Computational mutation of an 82-residue minibinder against a helix-hairpin-helix domain protein

The target is a helix-hairpin-helix DNA-binding motif class 1 domain-containing protein from Oceanospirillales, a family whose motif is widely known for binding DNA without strong sequence preference. The binder is a small protein of three helices. The structures and binding effects reported here are all computed; they are plausible, but none has been measured.

Target sequence: MKIWNTFVKAALLSIMLSAGSAFSADTPQTAVNINNASIEQLEKMNGIGASKAQAIIEYRLQHGNFAKVDDIVKVKGIGPTFLEKNRAWLSVE

Starting binder sequence: SNFPPIKNFQQARDRFILLLYKALDAEGDKEKGRELMVDLEDLAAEIRDLLRKGIVKDRKQRAELRHMIAIIDMMVRMIRNQ

Predicted structure:
């Protein structure tokens, strides 16, 4: 049990470090592209915690790319209030 | 396998991280562990296909895919040894 969680957490840290330093540092973005944002980038958005970020990724994996920003309301736990508050920071391109 | 096949590096990485989060939630739950093992094996097979078919060409991305497979294989062995 303790060994399992330690291993899984180490794996998460390893994968996040390998990608994060190359992508985040070079892109001064005010908008998050919901079709290619990593789960780490999604978790940094206001009102998105781990559960909502996982749901966005799961939706994207199941249904393919979002055609438009408004389609984010199709994700479990994301509704019109979230979209209204965050539209300016979201993109599909 | 409740997901369409992965098509590229980003989809492989997304699913891998999602399964790692599910692994934390599966702690001490043998039924969730068995479901996770199936999902992990499916992902490893799909990653091997991406590498074999040359769909992912970038050297760094290919190395990361092989690293994911190694982690998956270790996780599957840990589940099977319980």
């Amino acid at each position: 049990m303790k060994i399992w969680n330690t291993f899984v957490k180490a794996a998460l840290l390893s994968i996040m470090l390998s990608a994060g330093s190359a992508f985040s540092a070079d892109t001064p973005q005010t908008a998050v592209n919901i079709n290619n944002a990593s789960i780490e980038q999604l978790e940094k958005m206001n009102g998105i915690g781990a559960s909502k970020a996982q749901a966005i990724i799961e939706y994207r994996l199941q249904h393919g790319n979002f055609a438009k920003v408004d389609d984010i309301v199709k994700v479990k736990g994301i509704g019109p209030t979230f979209l209204e508050k965050n539209r300016a920071w979201l993109s599909v391109e | 396998s409740n997901f369409p096949p992965i098509k590229n590096f980003q989809q492989a990485r997304d699913r891998f991280i999602l399964l790692l989060y599910k692994a934390l939630d599966a702690e001490g739950d043998k039924e969730k562990g068995r479901e996770l093992m199936v999902d992990l094996e499916d992902l490893a097979a799909e990653i091997r296909d991406l590498l074999r078919k040359g769909i992912v060409k970038d050297r760094k991305q290919r190395a990361e895919l092989r690293h994911m497979i190694a982690i998956i294989d270790m996780m599957v062995r840990m589940i099977r040894n319980q």

The site has two parts. The larger is the target's N-terminal helix, whose exposed face is mostly greasy: Ile3, Trp4, Phe7, Val8, Ala11, Leu12, Ile15 and Met16. The smaller is more polar and includes Glu40, Glu43, Gln54, Glu58, Arg60, Leu61 and Gln62. In the starting model, helix 1 of the binder touches both parts, while helix 3 lies against the N-terminal helix through Met68, Ile71, Met74, Met75, Met78 and Ile79. Charged contacts frame the greasy ones: binder Arg13 pairs with target Glu40, and binder Asp14 with target Arg60. Each candidate below is compared with the parent, the best design at that point, and replaces it only when predicted to bind better.

The first candidate carries Met75Lys/Ile79Leu, both in helix 3. In the parent, Met75 lies against target Trp4 and Phe7, and Ile79 against Trp4. It is Met75Lys/Ile79Leu that is being evaluated, and the resulting binder is predicted to be far looser than the parent, which is retained. The model gives no dependable placement for either new side chain, so new contacts cannot be read. A likely factor is the lysine's charge in a greasy, aromatic patch, though the two mutations are not separated.

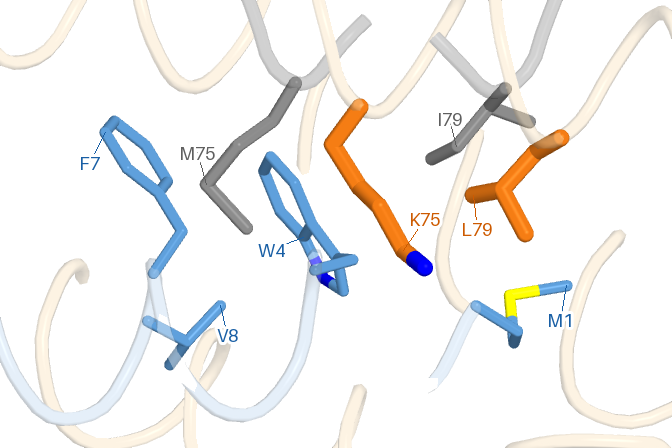
Close-up of Met75Lys/Ile79Leu, with the old side chains gray, the new ones orange and target residues Met1, Trp4, Phe7 and Val8 blue. In every panel, a dashed line is a polar contact in that particular model; a bond that most other predictions lack is treated as absent in the text.

Gly28Ile lies in the loop after helix 1, where Gly28 makes no steady contact with the target. For Gly28Ile, the predicted outcome is no change in affinity, and the parent stays. Ile28 only grazes target Trp4, while neighboring Glu27 loses its hydrogen bond to target Asn5. The small gain and the loss may offset each other.

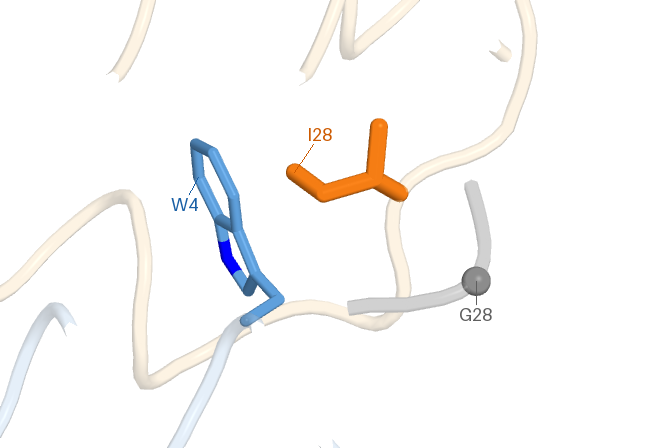
Close-up of Gly28Ile near target Trp4, with the old binder laid onto the new pose.

Pro4Arg changes the N-terminal loop, where Pro4 makes only slight contact with target Leu61 and Gln62. The predicted binding verdict for Pro4Arg is improved, and this candidate becomes the parent. Arg4 now forms a backbone-to-backbone hydrogen bond with Leu61 and lies against Gln62, His63 and Gly64. Elsewhere, binder Lys22 gains a salt bridge with target Glu58, while Phe3 loses its contact with that residue. The longer, polar side chain probably suits this polar edge better than proline does.

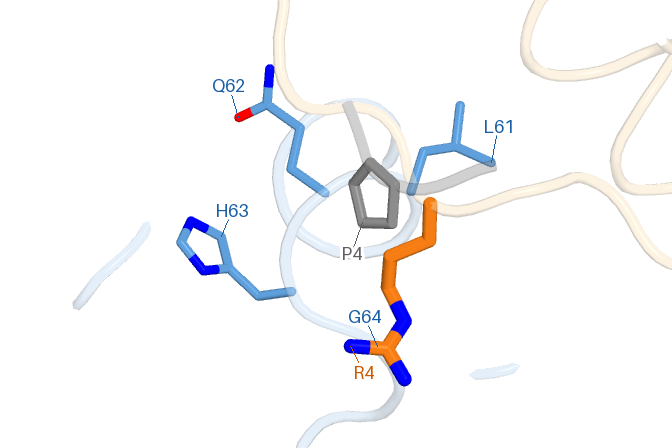
Close-up of Pro4Arg with target residues Leu61, Gln62, His63 and Gly64.

Leu18Ala/Tyr21Val trims two helix 1 side chains. Leu18 touches target Gln54 and Glu58; Tyr21 touches Leu12, Met16, Ile39 and Gln54 and hydrogen-bonds to Glu43. Set against the parent, Leu18Ala/Tyr21Val is computed to be far worse, and it is dropped. Neither new residue keeps a steady contact, and Arg4 loses its hold on Leu61 and Gln62. The smaller side chains probably leave too much of the surface uncovered, but the share owed to each is unknown.

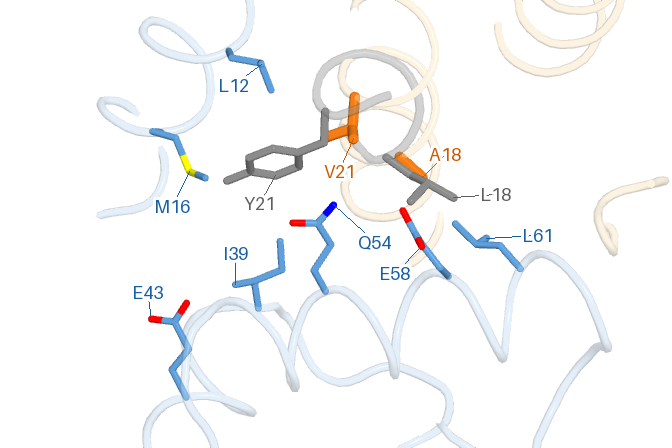
Close-up of Leu18Ala/Tyr21Val with target residues Leu12, Met16, Ile39, Glu43, Gln54, Glu58 and Leu61.

Arg13Phe replaces a helix 1 arginine whose side chain hydrogen-bonds to the backbone of target Ile15, lies against Ile15 and forms a salt bridge with Glu40. Toward the target, Arg13Phe is predicted to be strongly unfavorable, so the parent remains. Phe13 turns to target Ala19 and Phe23, and binder Ile17 loses Ile15. Phenylalanine has no charge to offer Glu40, which probably outweighs the new greasy contacts.

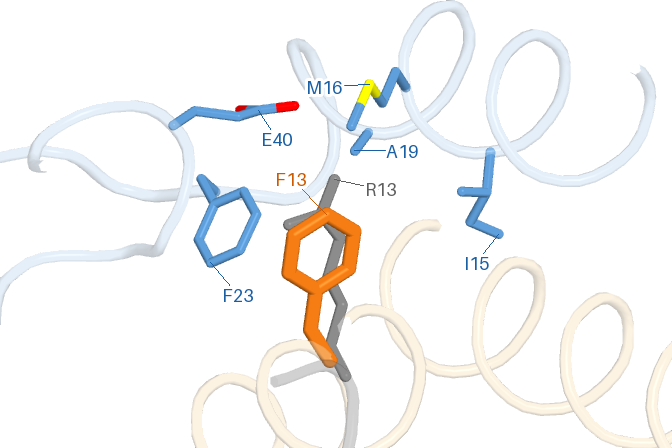
Close-up of Arg13Phe with target residues Ile15, Met16, Ala19, Phe23 and Glu40.

Glu27Asp shortens an acidic side chain in the loop after helix 1, where Glu27 hydrogen-bonds to target Asn5. The variant with Glu27Asp has a predicted affinity matched to that of the parent, which is kept. Asp27 retains the hydrogen bond and also touches Met1 and Trp4. Both residues carry the same charge, which may be why the swap makes little difference.

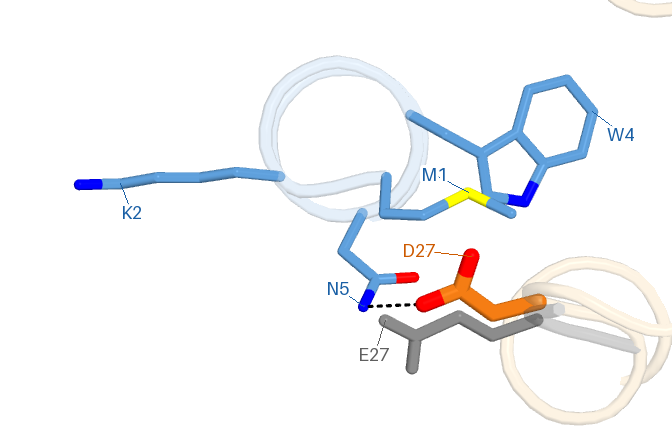
Close-up of Glu27Asp with target residues Met1, Lys2, Trp4 and Asn5.

Tyr21Arg returns to helix 1, where Tyr21 spans Leu12, Met16, Ile39 and Gln54 and hydrogen-bonds to Glu43. It is Tyr21Arg that is being evaluated, and the resulting binder is predicted to hold the target as tightly as the parent, which stays in place. Arg21 keeps Leu12, Ile39 and Gln54, gives up Met16 and forms a salt bridge with Glu43. The new charge pairing probably makes up for the lost aromatic ring.

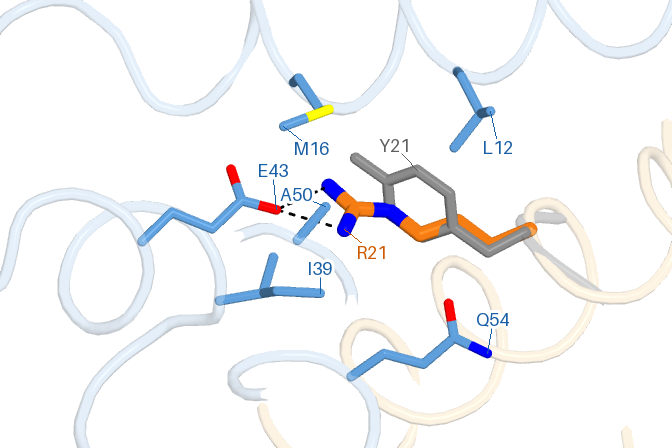
Close-up of Tyr21Arg with target residues Leu12, Met16, Ile39, Glu43, Ala50 and Gln54.

Leu36Asn puts a polar residue in helix 2, where Leu36 rests against target Trp4. For Leu36Asn, the predicted outcome is again no change in affinity, and the parent carries on. Asn36 has no steady contact with the target, and Glu27 no longer lies against Asn5. Trp4 is still covered by several other binder residues, so this single contact is probably expendable.

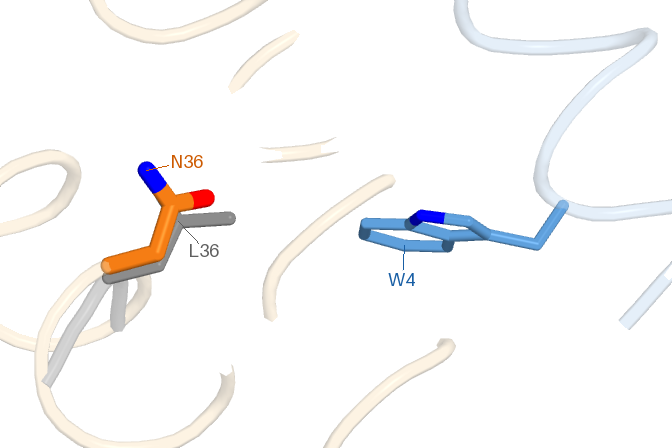
Close-up of Leu36Asn with target residue Trp4.

Met75Trp tests the center of helix 3 by itself; Met75 touches target Trp4 and Phe7. The predicted binding verdict for Met75Trp is worsened, and the parent is unchanged. Trp75 keeps both contacts and adds Val8, while Leu36 loses Trp4. The contact list alone does not explain the loss, though the bulk of tryptophan may be hard to fit here.

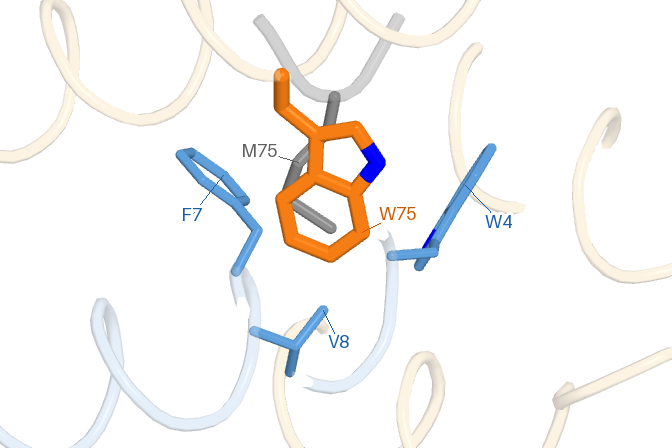
Close-up of Met75Trp with target residues Trp4, Phe7 and Val8.

Arg15Met is in helix 1, where Arg15 lies against target Leu61. Set against the parent, Arg15Met is computed to be better, and it becomes the new parent. Met15 meets the same Leu61, and Phe3 regains contact with Glu58. An uncharged, greasy side chain is probably a better partner for leucine than a charged one.

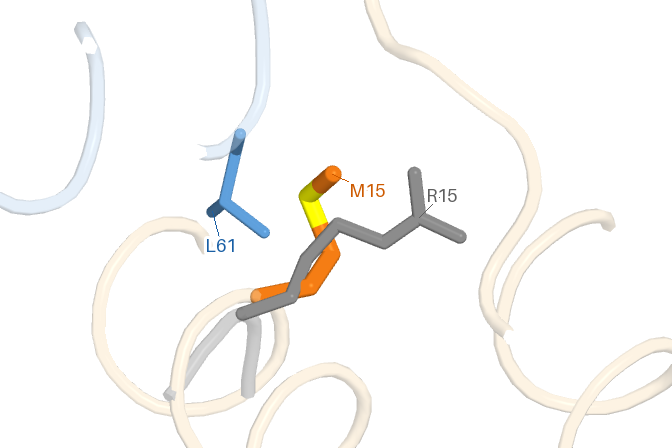
Close-up of Arg15Met with target residue Leu61.

Asp14Trp affects the neighboring position, where Asp14 touches target Ile57 and Leu61 and forms a salt bridge with Arg60. Toward the target, Asp14Trp is predicted to be strongly unfavorable, and it is set aside. The modelled pose shifts, Trp14 finds no steady contact, and Phe3 loses Glu58, Leu61 and Gln62. Tryptophan cannot replace the charge pairing with Arg60, and its size may add to the disruption.

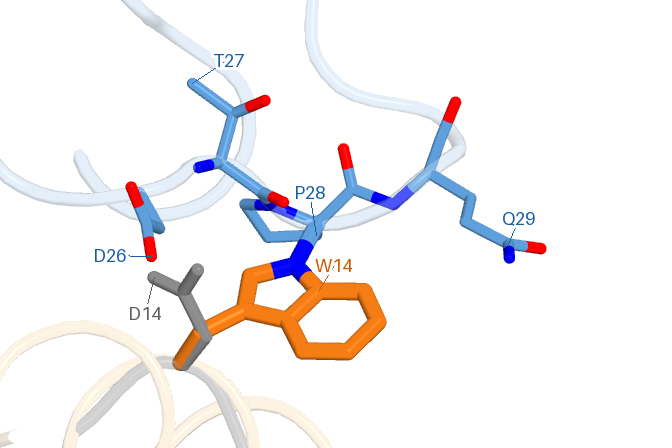
Close-up of Asp14Trp with target residues Asp26, Thr27, Pro28 and Gln29, the old binder laid onto the new pose.

Tyr21Arg is then evaluated on the new parent, in which Tyr21 touches only Leu12 and Gln54. The variant with Tyr21Arg once more has a predicted affinity matched to that of the parent, and is not adopted. Arg21 touches Leu12, Ile39 and Gln54 and pairs with Glu43, as it did in the earlier background. Tyrosine and arginine seem interchangeable here, probably because both can combine broad contact with a polar group.

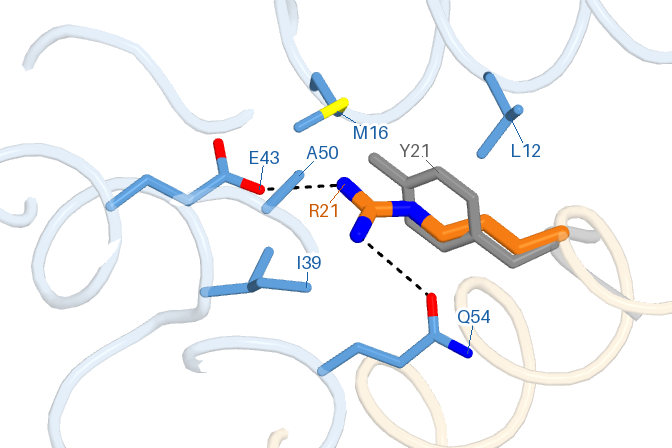
Close-up of Tyr21Arg in the newer parent, with target residues Leu12, Met16, Ile39, Glu43, Ala50 and Gln54.

Leu24Ile, near the end of helix 1, alters a residue that lies against target Asn5, Val8 and Lys9. It is Leu24Ile that is being evaluated, and the resulting binder is expected to be as tight as the parent, which is kept. Ile24 retains only Val8. Greasy contact with that valine may be the part that matters.

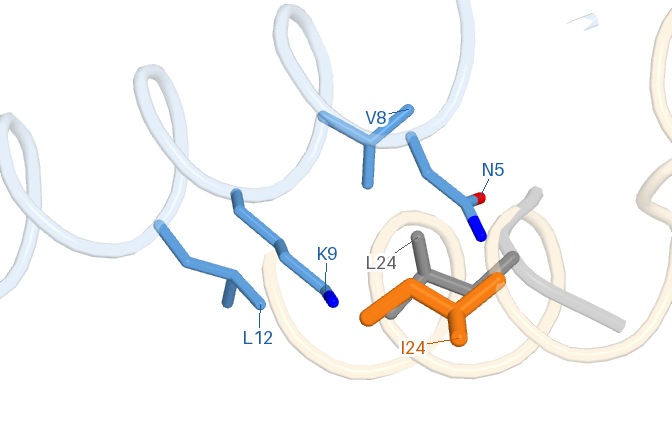
Close-up of Leu24Ile with target residues Asn5, Val8, Lys9 and Leu12.

Ala23Phe enlarges a small helix 1 residue whose backbone hydrogen-bonds to target Trp4 and whose side chain touches Trp4 and Val8. For Ala23Phe, the predicted outcome is a large loss of affinity, and the parent holds. Phe23 of the binder adds contact with Phe7, but the backbone hydrogen bond disappears, as does the one from Arg13 to Ile15. The larger ring probably does not fit without disturbing its surroundings.

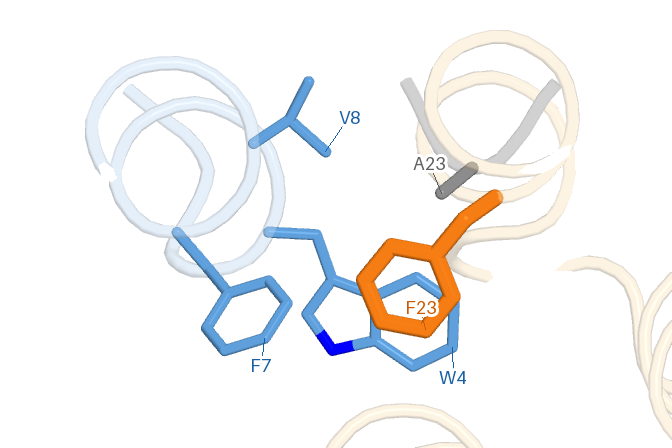
Close-up of Ala23Phe with target residues Trp4, Phe7 and Val8.

Met15Leu/Glu46Gln combines a helix 1 mutation with one in helix 2. Met15 touches target Leu61, whereas Glu46 has no steady contact. The predicted binding verdict for Met15Leu/Glu46Gln is improved, and this candidate becomes the parent. Leu15 still meets Leu61, Gln46 touches nothing on the target, and Phe3 loses Glu58. The contacts do not explain the gain, and the two mutations cannot be credited separately.

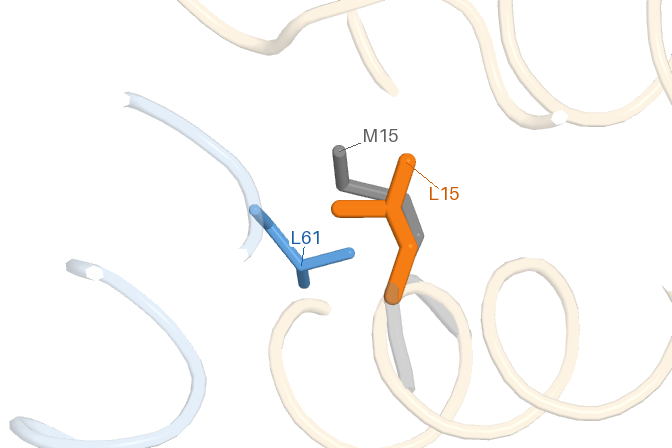
Close-up of Met15Leu with target residue Leu61.

Arg13Leu/Met75Phe alters two contact residues: Arg13, bound to Ile15 and Glu40, and Met75, set against Trp4 and Phe7. Set against the parent, Arg13Leu/Met75Phe is computed to be far worse, and it goes no further. Leu13 moves to target Phe23, while Phe75 keeps its contacts and adds Val8. Losing the charge opposite Glu40 probably contributes, although the effect of Met75Phe is not isolated.

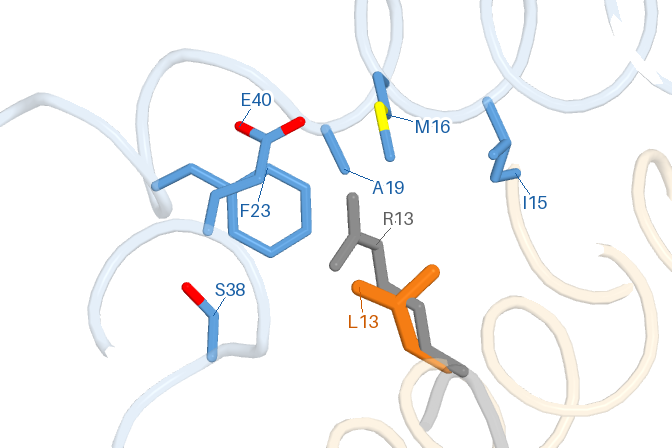
Close-up of Arg13Leu with target residues Ile15, Met16, Ala19, Phe23, Ser38 and Glu40.

Arg13Ile/Phe16Trp again removes the arginine, this time with a change at Phe16, which lies against target Ile15. Toward the target, Arg13Ile/Phe16Trp is predicted to be strongly unfavorable, and the parent stands. Ile13 and Trp16 both still touch Ile15, but the salt bridge with Glu40 is gone, as is a hydrogen bond from binder Glu64 to target Ser18. Greasy contact with Ile15 does not appear to replace the lost charge, though the part played by Phe16Trp remains open.

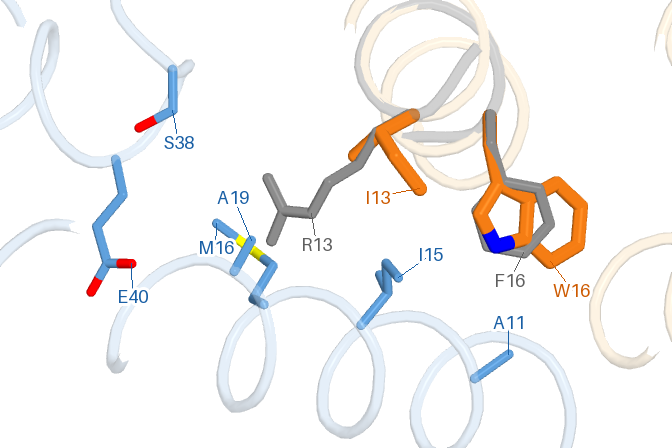
Close-up of Arg13Ile/Phe16Trp with target residues Ala11, Ile15, Met16, Ala19, Ser38 and Glu40.

Leu20Phe, in the middle of helix 1, alters a residue that lies against target Val8, Ala11 and Leu12. The variant with Leu20Phe has a predicted affinity matched to that of the parent, and is not carried forward. Phe20 touches the same three residues, while small gains and losses appear around it. One greasy side chain replaces another on a greasy surface, which probably explains the even result.

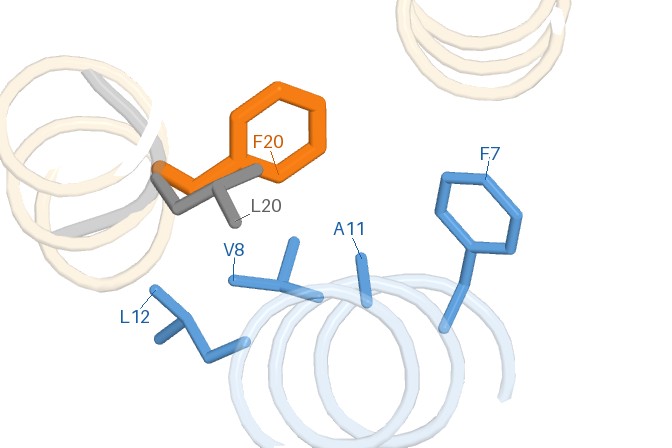
Close-up of Leu20Phe with target residues Phe7, Val8, Ala11 and Leu12.

The best design overall is therefore the parent that carries Pro4Arg, Arg15Leu and Glu46Gln relative to the start. It is predicted to bind far better than the starting design, and its model keeps the Arg13 and Asp14 salt bridges and the greasy face of helix 3.

Best binder sequence: SNFRPIKNFQQARDLFILLLYKALDAEGDKEKGRELMVDLEDLAAQIRDLLRKGIVKDRKQRAELRHMIAIIDMMVRMIRNQ

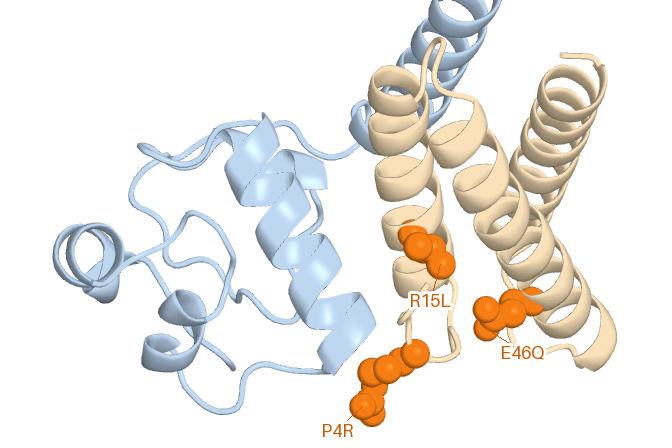
The whole final complex, with the target pale blue, the binder pale orange and the side chains that differ from the start shown as orange spheres.

Taken together, the predictions favor a binder that covers the target's greasy N-terminal helix while matching the charges beside it. Arginine at position 13 looks most important: phenylalanine alone is strongly unfavorable, and leucine and isoleucine fare as badly, though each came with a second mutation. Asp14, opposite target Arg60, should keep its negative charge and modest size, since tryptophan is costly. Position 23 favors a small residue such as alanine. Position 75 favors methionine; tryptophan alone is worse, and lysine and phenylalanine appear only in losing pairs.

At the edge near target Leu61, the predictions favor arginine at position 4 and an uncharged, greasy side chain at position 15. Methionine is better than arginine there, while leucine's further gain is shared with Glu46Gln. Position 21 accepts tyrosine or arginine, but shrinking it to valine together with Leu18Ala is costly. Positions 20, 24, 27, 28 and 36 tolerate the single changes tried, so they offer room for other design needs. What to avoid is removing charges that face Glu40 or Arg60, forcing bulk into position 23 or 75, and judging a mutation by added contacts alone: Met75Trp and Ala23Phe both reach an extra target residue and are still predicted to bind less well.